# Shaping a minibinder against DnaJ

A histidine, the first residue of a His-Pro-Asp motif, stood on a loop at the edge of an otherwise helical binding site. It belonged to our target, the chaperone protein DnaJ, which uses that motif to stimulate its partner Hsp70.

The target sequence was: MSTTRYEEIRNAAEIIGLPEKATMETIKRSYRALMMKWHPDRCGEDQQRCREMAQKIIKAYQVILDYCNNYEYSFGKEAVERTRSPEERWFAQFGDDPLWGSGKRAGD

The starting minibinder, 63 residues long, was: MKGLSREERRAEIRRFTEWAMKELGLNIDWEVVPDAMPDEDYSEEEQRELIEEIMEEVKEELQ

Predicted complex (target, then binder):
Amino acid sequence: MSTTRYEEIRNAAEIIGLPEKATMETIKRSYRALMMKWHPDRCGEDQQRCREMAQKIIKAYQVILDYCNNYEYSFGKEAVERTRSPEERWFAQFGDDPLWGSGKRAGD
Amino acid sequence: MKGLSREERRAEIRRFTEWAMKELGLNIDWEVVPDAMPDEDYSEEEQRELIEEIMEEVKEELQ
């Protein structure tokens, strides 16, 4: 077997244009934007290429959906408490957090 | 925006749905079918219902 499961999912994510971390909302929006561009009805000059690109994009999206739909989430207390709410992620980036010491610029 | 009426958007969704069901089979997820630019009046639930209705119509025609 020449292609790992990781490589298959990574390749699908690259086709959709996803960053390493994405919400389901972002995944859907990225897919929809691509299908707007490659929709078979919007490719007047090179219909064969657009059909091939659309099929490629749809297949990639199905790989991503299968990954997400079969992802085993934990609803245990410790697992949930390790995640941060959007508010907590914002505070950790921009607030005065004693763990960081001083003046560190939050990530880009 | 793109200037499409609701009727034109429905027709576009239907053409994509028919194409997708022919290429991928009759059991595609509704999420595969894009609504390119949902209006502010469309909720995600309304979008799903429209697409599933269209999928049933297409399925009957293809069978």

Structures and outcomes alike were computed rather than measured, with each change judged from its predicted interface.

In the starting model, the binder's first helix laid Phe16 against that histidine, the target's His39, and against nearby Met35. Along the same binder helix, Glu12 and Arg15 formed salt bridges with the target's Arg42 and Asp41, while Trp19 and Leu24 met the target's Ile58. The second helix reached the target's Tyr31 and Gln62, and the third its Lys28. Each candidate was made from the best design so far, which we will call the reference.

Candidate 1. We begin with E44D, which shortened the third-helix glutamate that paired with the target's Lys28. The prediction was essentially unchanged, and the starting design remained the reference. The aspartate kept no steady contact, and the bridge from binder Glu12 to the target's Arg42 also disappeared. Neither ion pair seemed to be worth much, as is common for charges exposed to water.

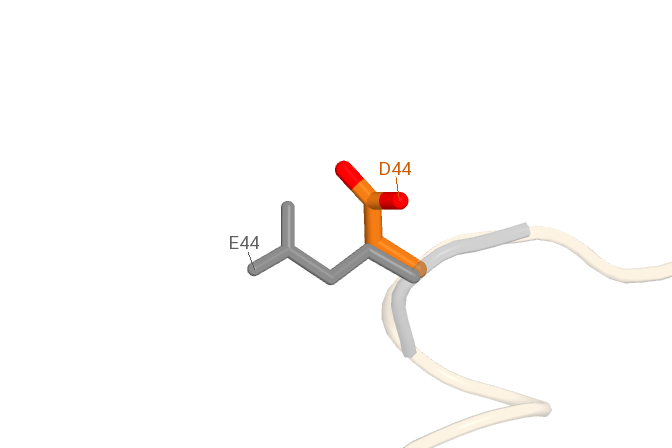
E44D is shown with the old binder laid onto the new pose, the old side chain gray and the new one orange, while target residues, blue in other close-ups, are too distant to be drawn. Here and below, any dashes link polar atoms that lie close in one sampled model; a bond that most other predictions lack is treated as absent in the text.

Candidate 2. E12N removed the first-helix charge that met the target's Arg42. With it, V32I enlarged a second-helix valine that rested on the target's Ile58 and Gln62 and made a backbone hydrogen bond to its Tyr31. The pair came out about level with the reference and was not kept. Binder Asn12 only grazed the target's His39 and Asp41, while binder Ile32 retained the valine's contacts except for Gln62. Either both replacements were tolerated or their effects cancelled.

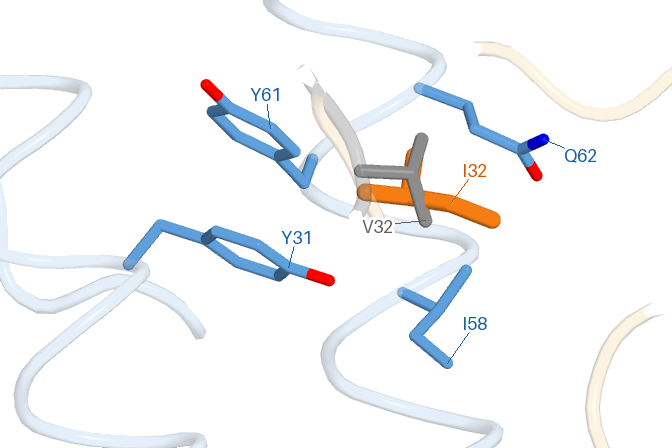
V32I is shown with the target's Tyr31, Ile58, Tyr61 and Gln62.

Candidate 3. E12A cut the same partner of the target's Arg42 back to a methyl group. This brought a predicted gain and became the reference. The alanine had no steady contact, but farther along, binder Leu24 traded the target's Ile58 for its Arg51 and a backbone hydrogen bond to its Gln55, which binder Leu26 now touched too. Giving up the salt bridge may have let the first helix settle differently.

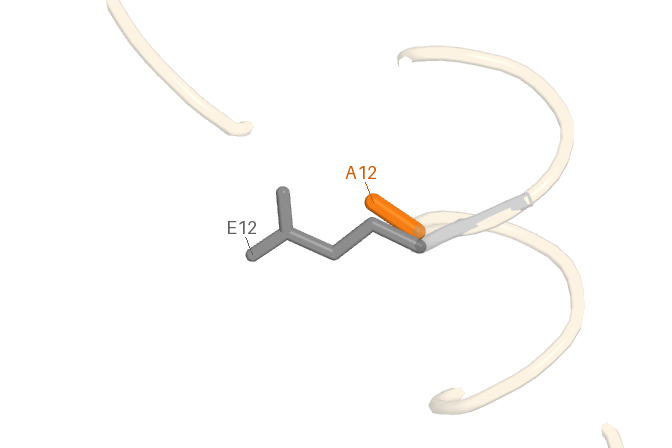
E12A is shown with the old binder laid onto the new pose and no target residue near enough to draw.

Candidate 4. L26I changed a loop leucine lying across the target's Gln55, Ile58 and Lys59, and D35T changed a second-helix aspartate that just reached its Arg32. The predicted loss was large, and the reference stood. The binder could no longer be placed with confidence. Both new side chains branch close to the backbone, which might have disturbed the loop or the helix, but their effects could not be separated.

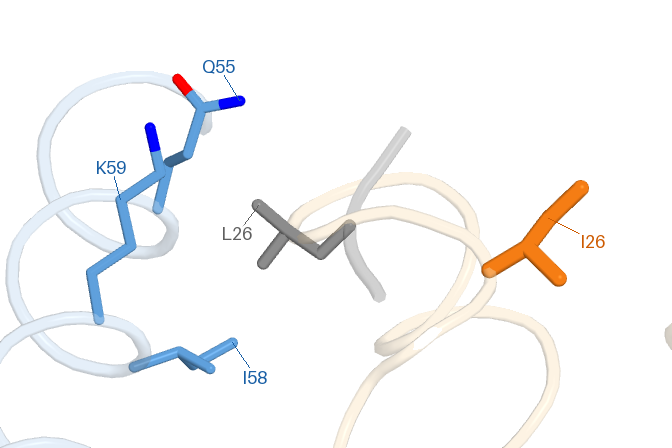
L26I is laid onto the earlier design's pose beside the target's Gln55, Ile58 and Lys59.

Candidate 5. A20L enlarged a first-helix alanine with no regular target contact, while D29H replaced a loop aspartate that made a backbone hydrogen bond to the target's Gln62. Together they gave a predicted loss and were dropped. No reliable arrangement of the complex emerged, so contacts offered no explanation.

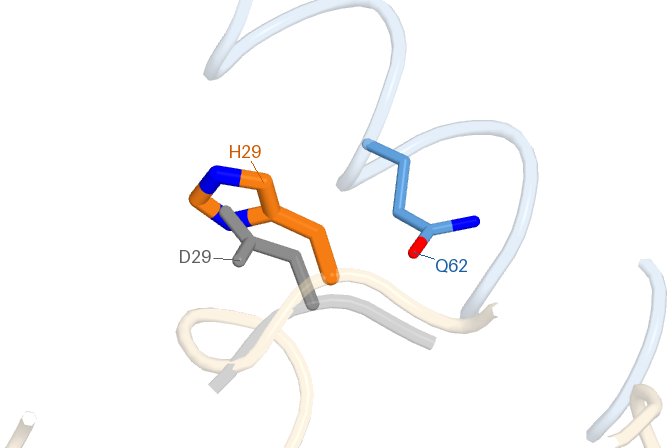
D29H is laid onto the earlier design's pose beside the target's Gln62.

Candidate 6. D29Y, alone, put tyrosine at that same loop position beside the target's Gln62. The result was a large predicted gain, and Tyr29 joined Ala12 in the reference. The backbone bond survived, and the new side chain spread over the target's Gln62, Leu65, Asp66 and Asn69, hydrogen-bonding to Asp66. A broad ring with a polar tip probably suited this partly greasy, partly polar surface, and removing a negative charge near the target's Asp66 may also have helped.

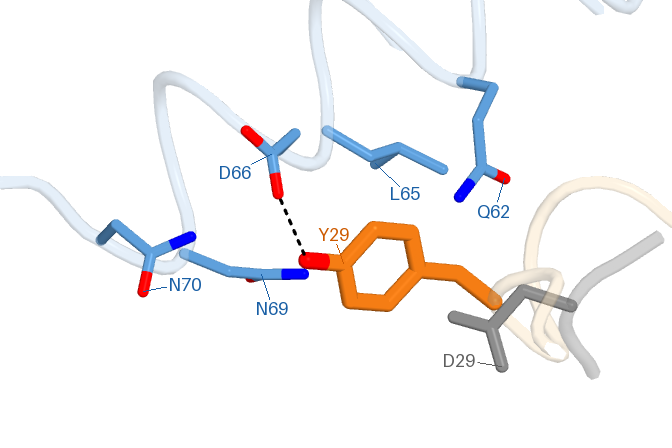
D29Y is shown with the target's Gln62, Leu65, Asp66, Asn69 and Asn70.

Candidate 7. Next door in the loop, I28Q put a polar amide in place of an isoleucine that only brushed the target's Gln62. A large predicted loss followed, leaving the reference as it was. The binder's placement became uncertain. So light a contact could hardly account for this, which suggested that the isoleucine supported the binder's own structure.

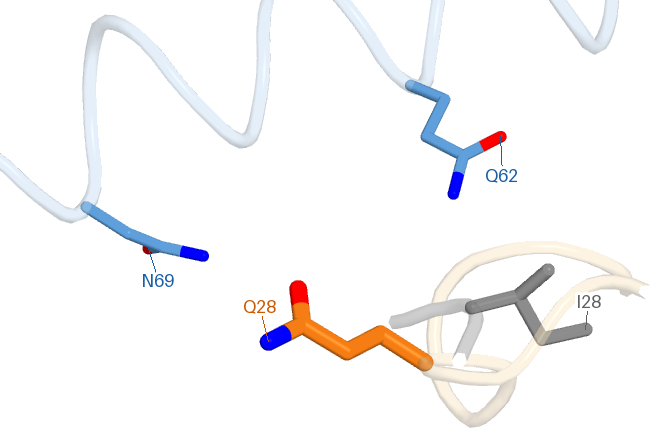
I28Q is shown with the target's Gln62 and Asn69.

Candidate 8. I28G removed that side chain altogether, and with it the light touch on the target's Gln62. This too was a large predicted loss and was discarded. The glycine had no steady contact and the binder shifted: its Tyr29 lost the target's Gln62, and its Phe16 slid from the target's Met35 to Met36. Both results at this position fitted the idea that hydrophobic bulk held the loop in shape.

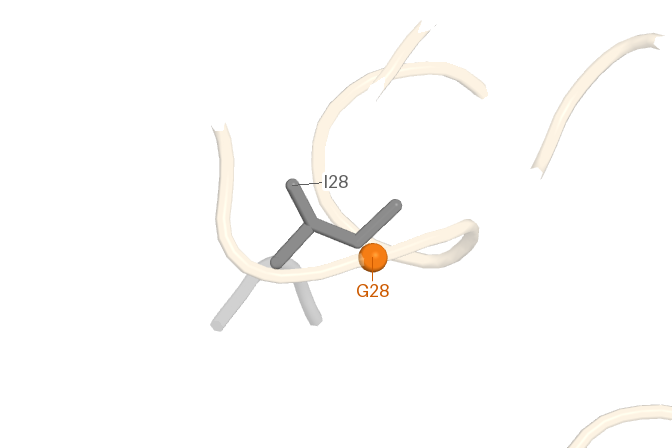
I28G is shown with the old binder laid onto the new pose and no target residue within drawing distance.

Candidate 9. W19M exchanged the first-helix tryptophan, then resting on the target's Ala54, Gln55 and Ile58, for methionine. K59R accompanied it, at a third-helix position without steady target contact. The two produced a predicted gain and were carried forward. Binder Met19 only skimmed the target's Pro40, Arg51, Gln55 and Ile58, and binder Arg59 found no partner, but binder Leu24 gained the target's Gln62. A slimmer, flexible side chain may have let its neighbours seat better, although neither replacement was tested alone.

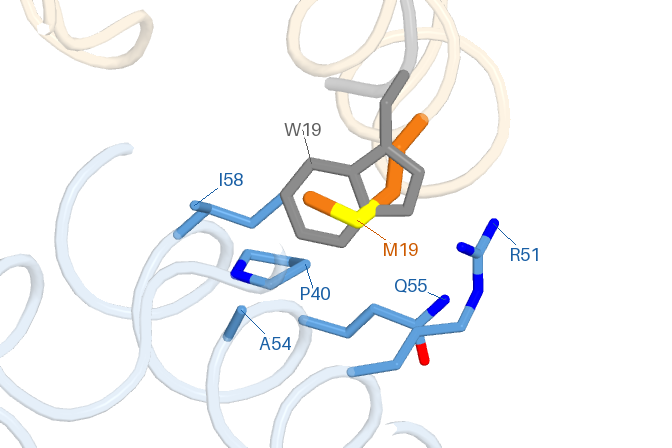
W19M is shown with the target's Pro40, Arg51, Ala54, Gln55 and Ile58.

Candidate 10. A20R and L24E placed two charges in the first helix, where the alanine lightly met the target's Ile58 and the leucine covered its Ile58, Lys59 and Gln62. The candidate was set aside with a large predicted loss. There was no dependable model of its contacts. Burying charge against the target's Ile58 would plausibly be costly, and either replacement could have been responsible.

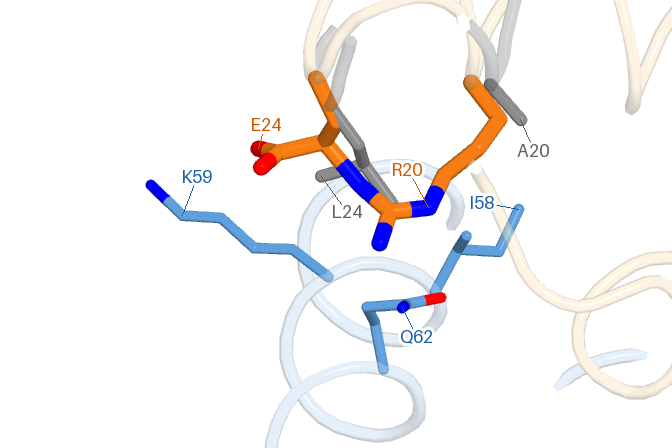
L24E and A20R are shown with the target's Ile58, Lys59 and Gln62.

Candidate 11. L24N put a small, neutral polar residue at that same leucine position. In the third helix, E44D shortened a glutamate that now only grazed the target's Lys28, and E52L replaced one with no lasting contact. The three amounted to a predicted loss, so the reference held. Binder Asn24 hydrogen-bonded to the target's Gln55 but gave up the leucine's packing, and the other two made no steady contact. Since E44D had earlier been neutral, the lost packing seemed the likeliest cause, though E52L could not be excluded.

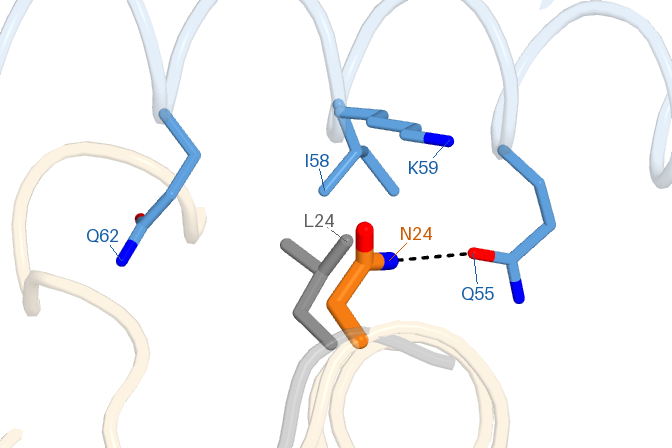
L24N is shown with the target's Gln55, Ile58, Lys59 and Gln62.

Candidate 12. P34F replaced a second-helix proline in loose contact with the target's Tyr31, Met35 and His39, while Q47H and E60R changed third-helix residues with no steady target partners. A predicted gain took all three into the reference. The phenylalanine merely brushed the target's Arg32, and the other two remained unengaged. Binder Asp35, however, now lay against the target's Tyr31 and Arg32 and formed a salt bridge with the latter. Removing the proline may have freed the backbone to position this neighbour, but no candidate isolated that effect.

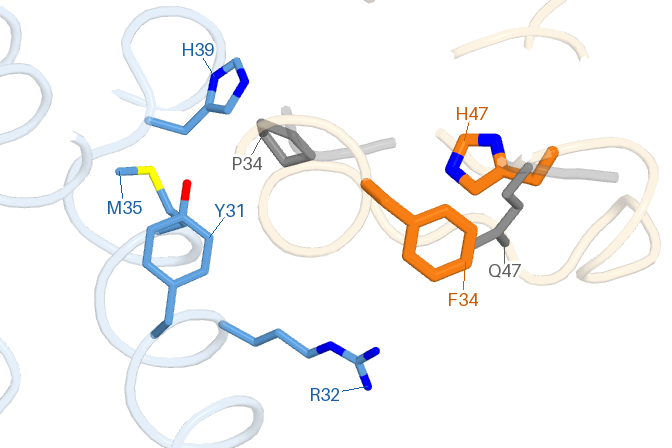
P34F and Q47H are shown with the target's Tyr31, Arg32, Met35 and His39.

Candidate 13. M37S shrank a loop methionine that just touched the target's His39. It registered a predicted loss and was not kept. The serine had no steady contact, and the first helix's contacts rearranged, with binder Leu24 leaving the target's Ile58 and Lys59 for its Gln55. The methionine may have helped set how the whole binder sat.

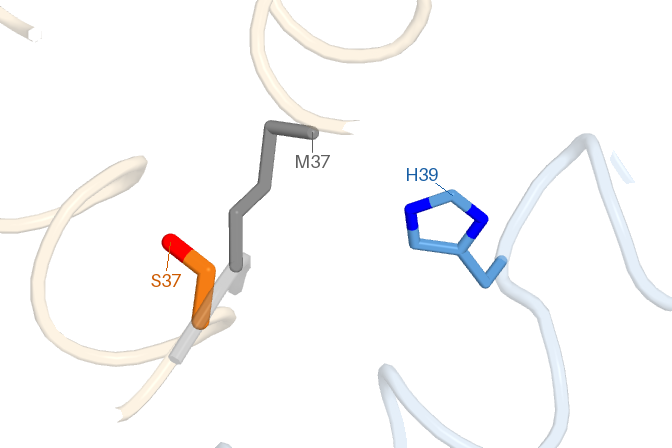
M37S is shown with the target's His39.

Candidate 14. Three leucines arrived together: E23L in the first helix, against the target's Gln55, and E31L and A36L in the second, where the glutamate met the target's Leu65 and the alanine its Tyr31 and Met35. The reference stayed, because the predicted loss was large. The first two leucines preserved the old contacts, but binder Leu36 lost the alanine's seat and only grazed the target's Arg32 and His39. Binder Asp35 also lost its salt bridge, and binder Val32 left the target's Ile58. Crowding at binder position 36 was a plausible, unproven cause.

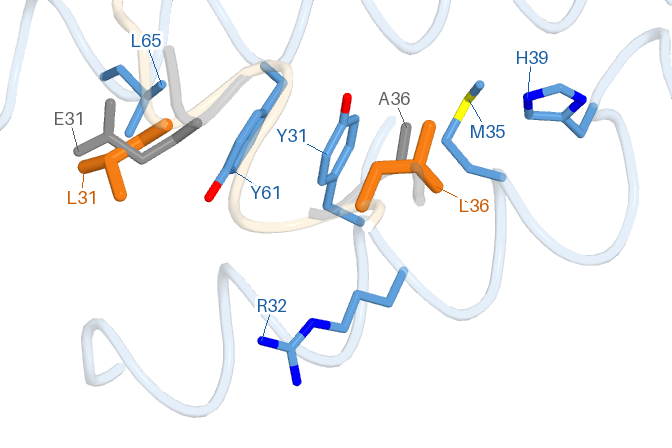
A36L and E31L are shown with the target's Tyr31, Arg32, Met35, His39, Tyr61 and Leu65.

Candidate 15. I28L and M37Y changed the loop residues that lightly touched the target's Gln62 and His39, respectively, and V32Y enlarged the valine on its Ile58 and Gln62. The outcome was a predicted loss, and none was retained. Binder Leu28 brushed the target's Ile58, binder Tyr32 reached its Tyr61, Gln62 and Leu65, and binder Tyr37 covered its Met35, Met36 and His39. Yet the binder shifted, and its Phe16, Glu23 and Leu24 each lost a contact. The new rings apparently won their packing at the expense of the existing fit.

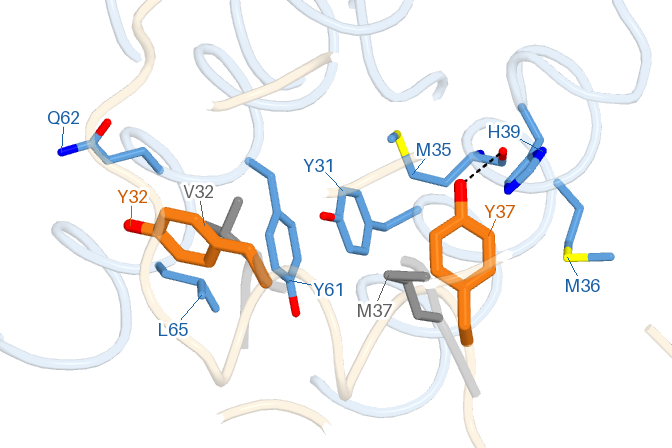
V32Y and M37Y are shown with the target's Tyr31, Met35, Met36, His39, Tyr61, Gln62 and Leu65.

Candidate 16. E23Q neutralized the first-helix glutamate lying against the target's Gln55. No appreciable change was predicted, and the reference kept its glutamate. The glutamine packed on the same partner, and binder Ile28 settled more fully onto the target's Gln62. Charge seemed to matter little here.

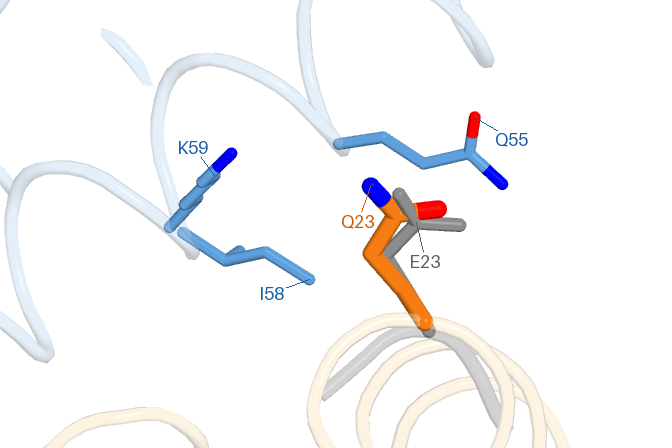
E23Q is shown with the target's Gln55, Ile58 and Lys59.

Candidate 17. D35L replaced the second-helix aspartate that sat among the target's Tyr31, Arg32 and Tyr61, with a salt bridge to the arginine and a hydrogen bond to Tyr61. This single replacement caused a large predicted loss and was dropped. The leucine rested on the target's Tyr31 and Met35 but could make neither polar bond. Hydrophobic contact apparently could not substitute for a carboxylate with well-placed partners.

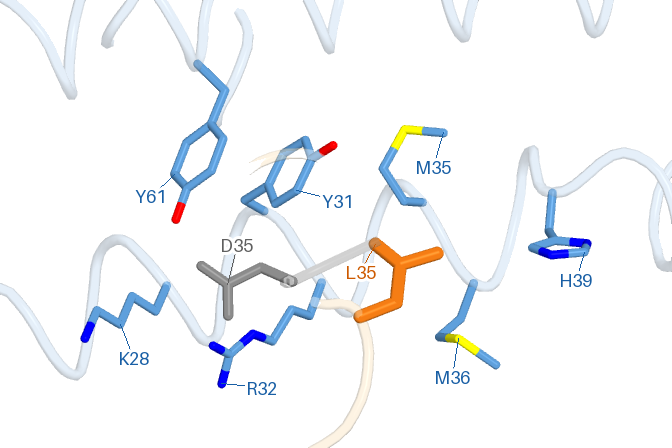
D35L is shown with target residues including Tyr31, Arg32, Met35 and Tyr61.

Candidate 18. Y29L removed the loop ring spanning the target's Gln62, Leu65, Asp66 and Asn69. A36S added a hydroxyl against its Tyr31 and Met35, and M37Y again replaced the methionine near its His39. This combination ended in a large predicted loss and was not adopted. Binder Ser36 hydrogen-bonded to the target's Tyr31, and binder Tyr37 to its His39 and Asp41. However, the alanine's packing vanished, and binder Leu29 no longer reached the target's Asp66 or Asn69. The new bonds probably could not repay those losses, although the blame could not be divided.

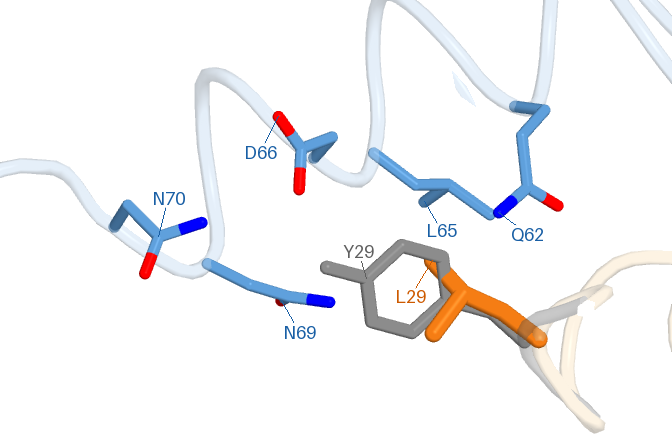
Y29L is shown with the target's Gln62, Leu65, Asp66, Asn69 and Asn70.

The best design overall was therefore candidate 12, carrying E12A, W19M, D29Y, P34F, Q47H, K59R and E60R. It showed a large predicted gain over the start, and its interface was modelled with confidence.

Its sequence was: MKGLSREERRAAIRRFTEMAMKELGLNIYWEVVFDAMPDEDYSEEEHRELIEEIMEEVRRELQ

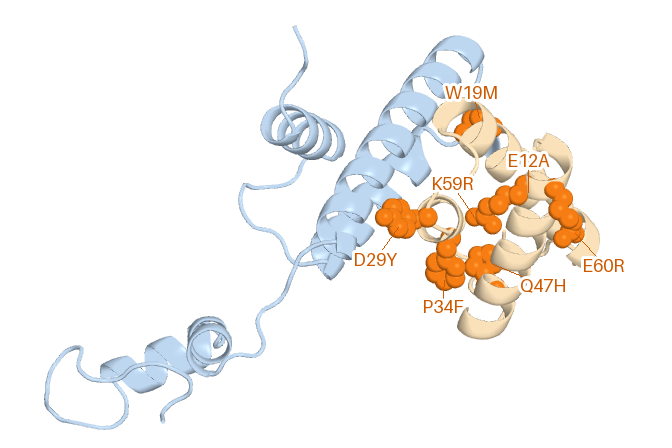
The whole final complex is shown with the target pale blue, the binder pale orange and the side chains that differ from the start as orange spheres.

So what did this target want from a binder? Most clearly, the predictions favored tyrosine at binder position 29, lying along the target helix from Gln62 to Asn69, and aspartate at binder position 35, bonded to the target's Arg32 and Tyr61. Around these, they favored modest hydrophobic side chains: binder Leu24 and Val32 on the target's Ile58 and Gln62, and a small Ala36 on the target's Tyr31 and Met35, though that evidence came from combined replacements. Binder Ile28 and Met37 mattered more than their light contacts suggested. Binder Arg15 and Phe16 held the target's Asp41 and the histidine with which we began, but were never varied.

The predictions gave no reason to preserve the starting salt bridges from binder positions 12 and 44, or the tryptophan at 19. They disfavored glutamine or glycine at binder position 28, leucine at 35 and serine at 37. Less certainly, they argued against polar residues at 24 and against much bulkier ones at 20, 32 and 36, even where the added bulk made new contacts.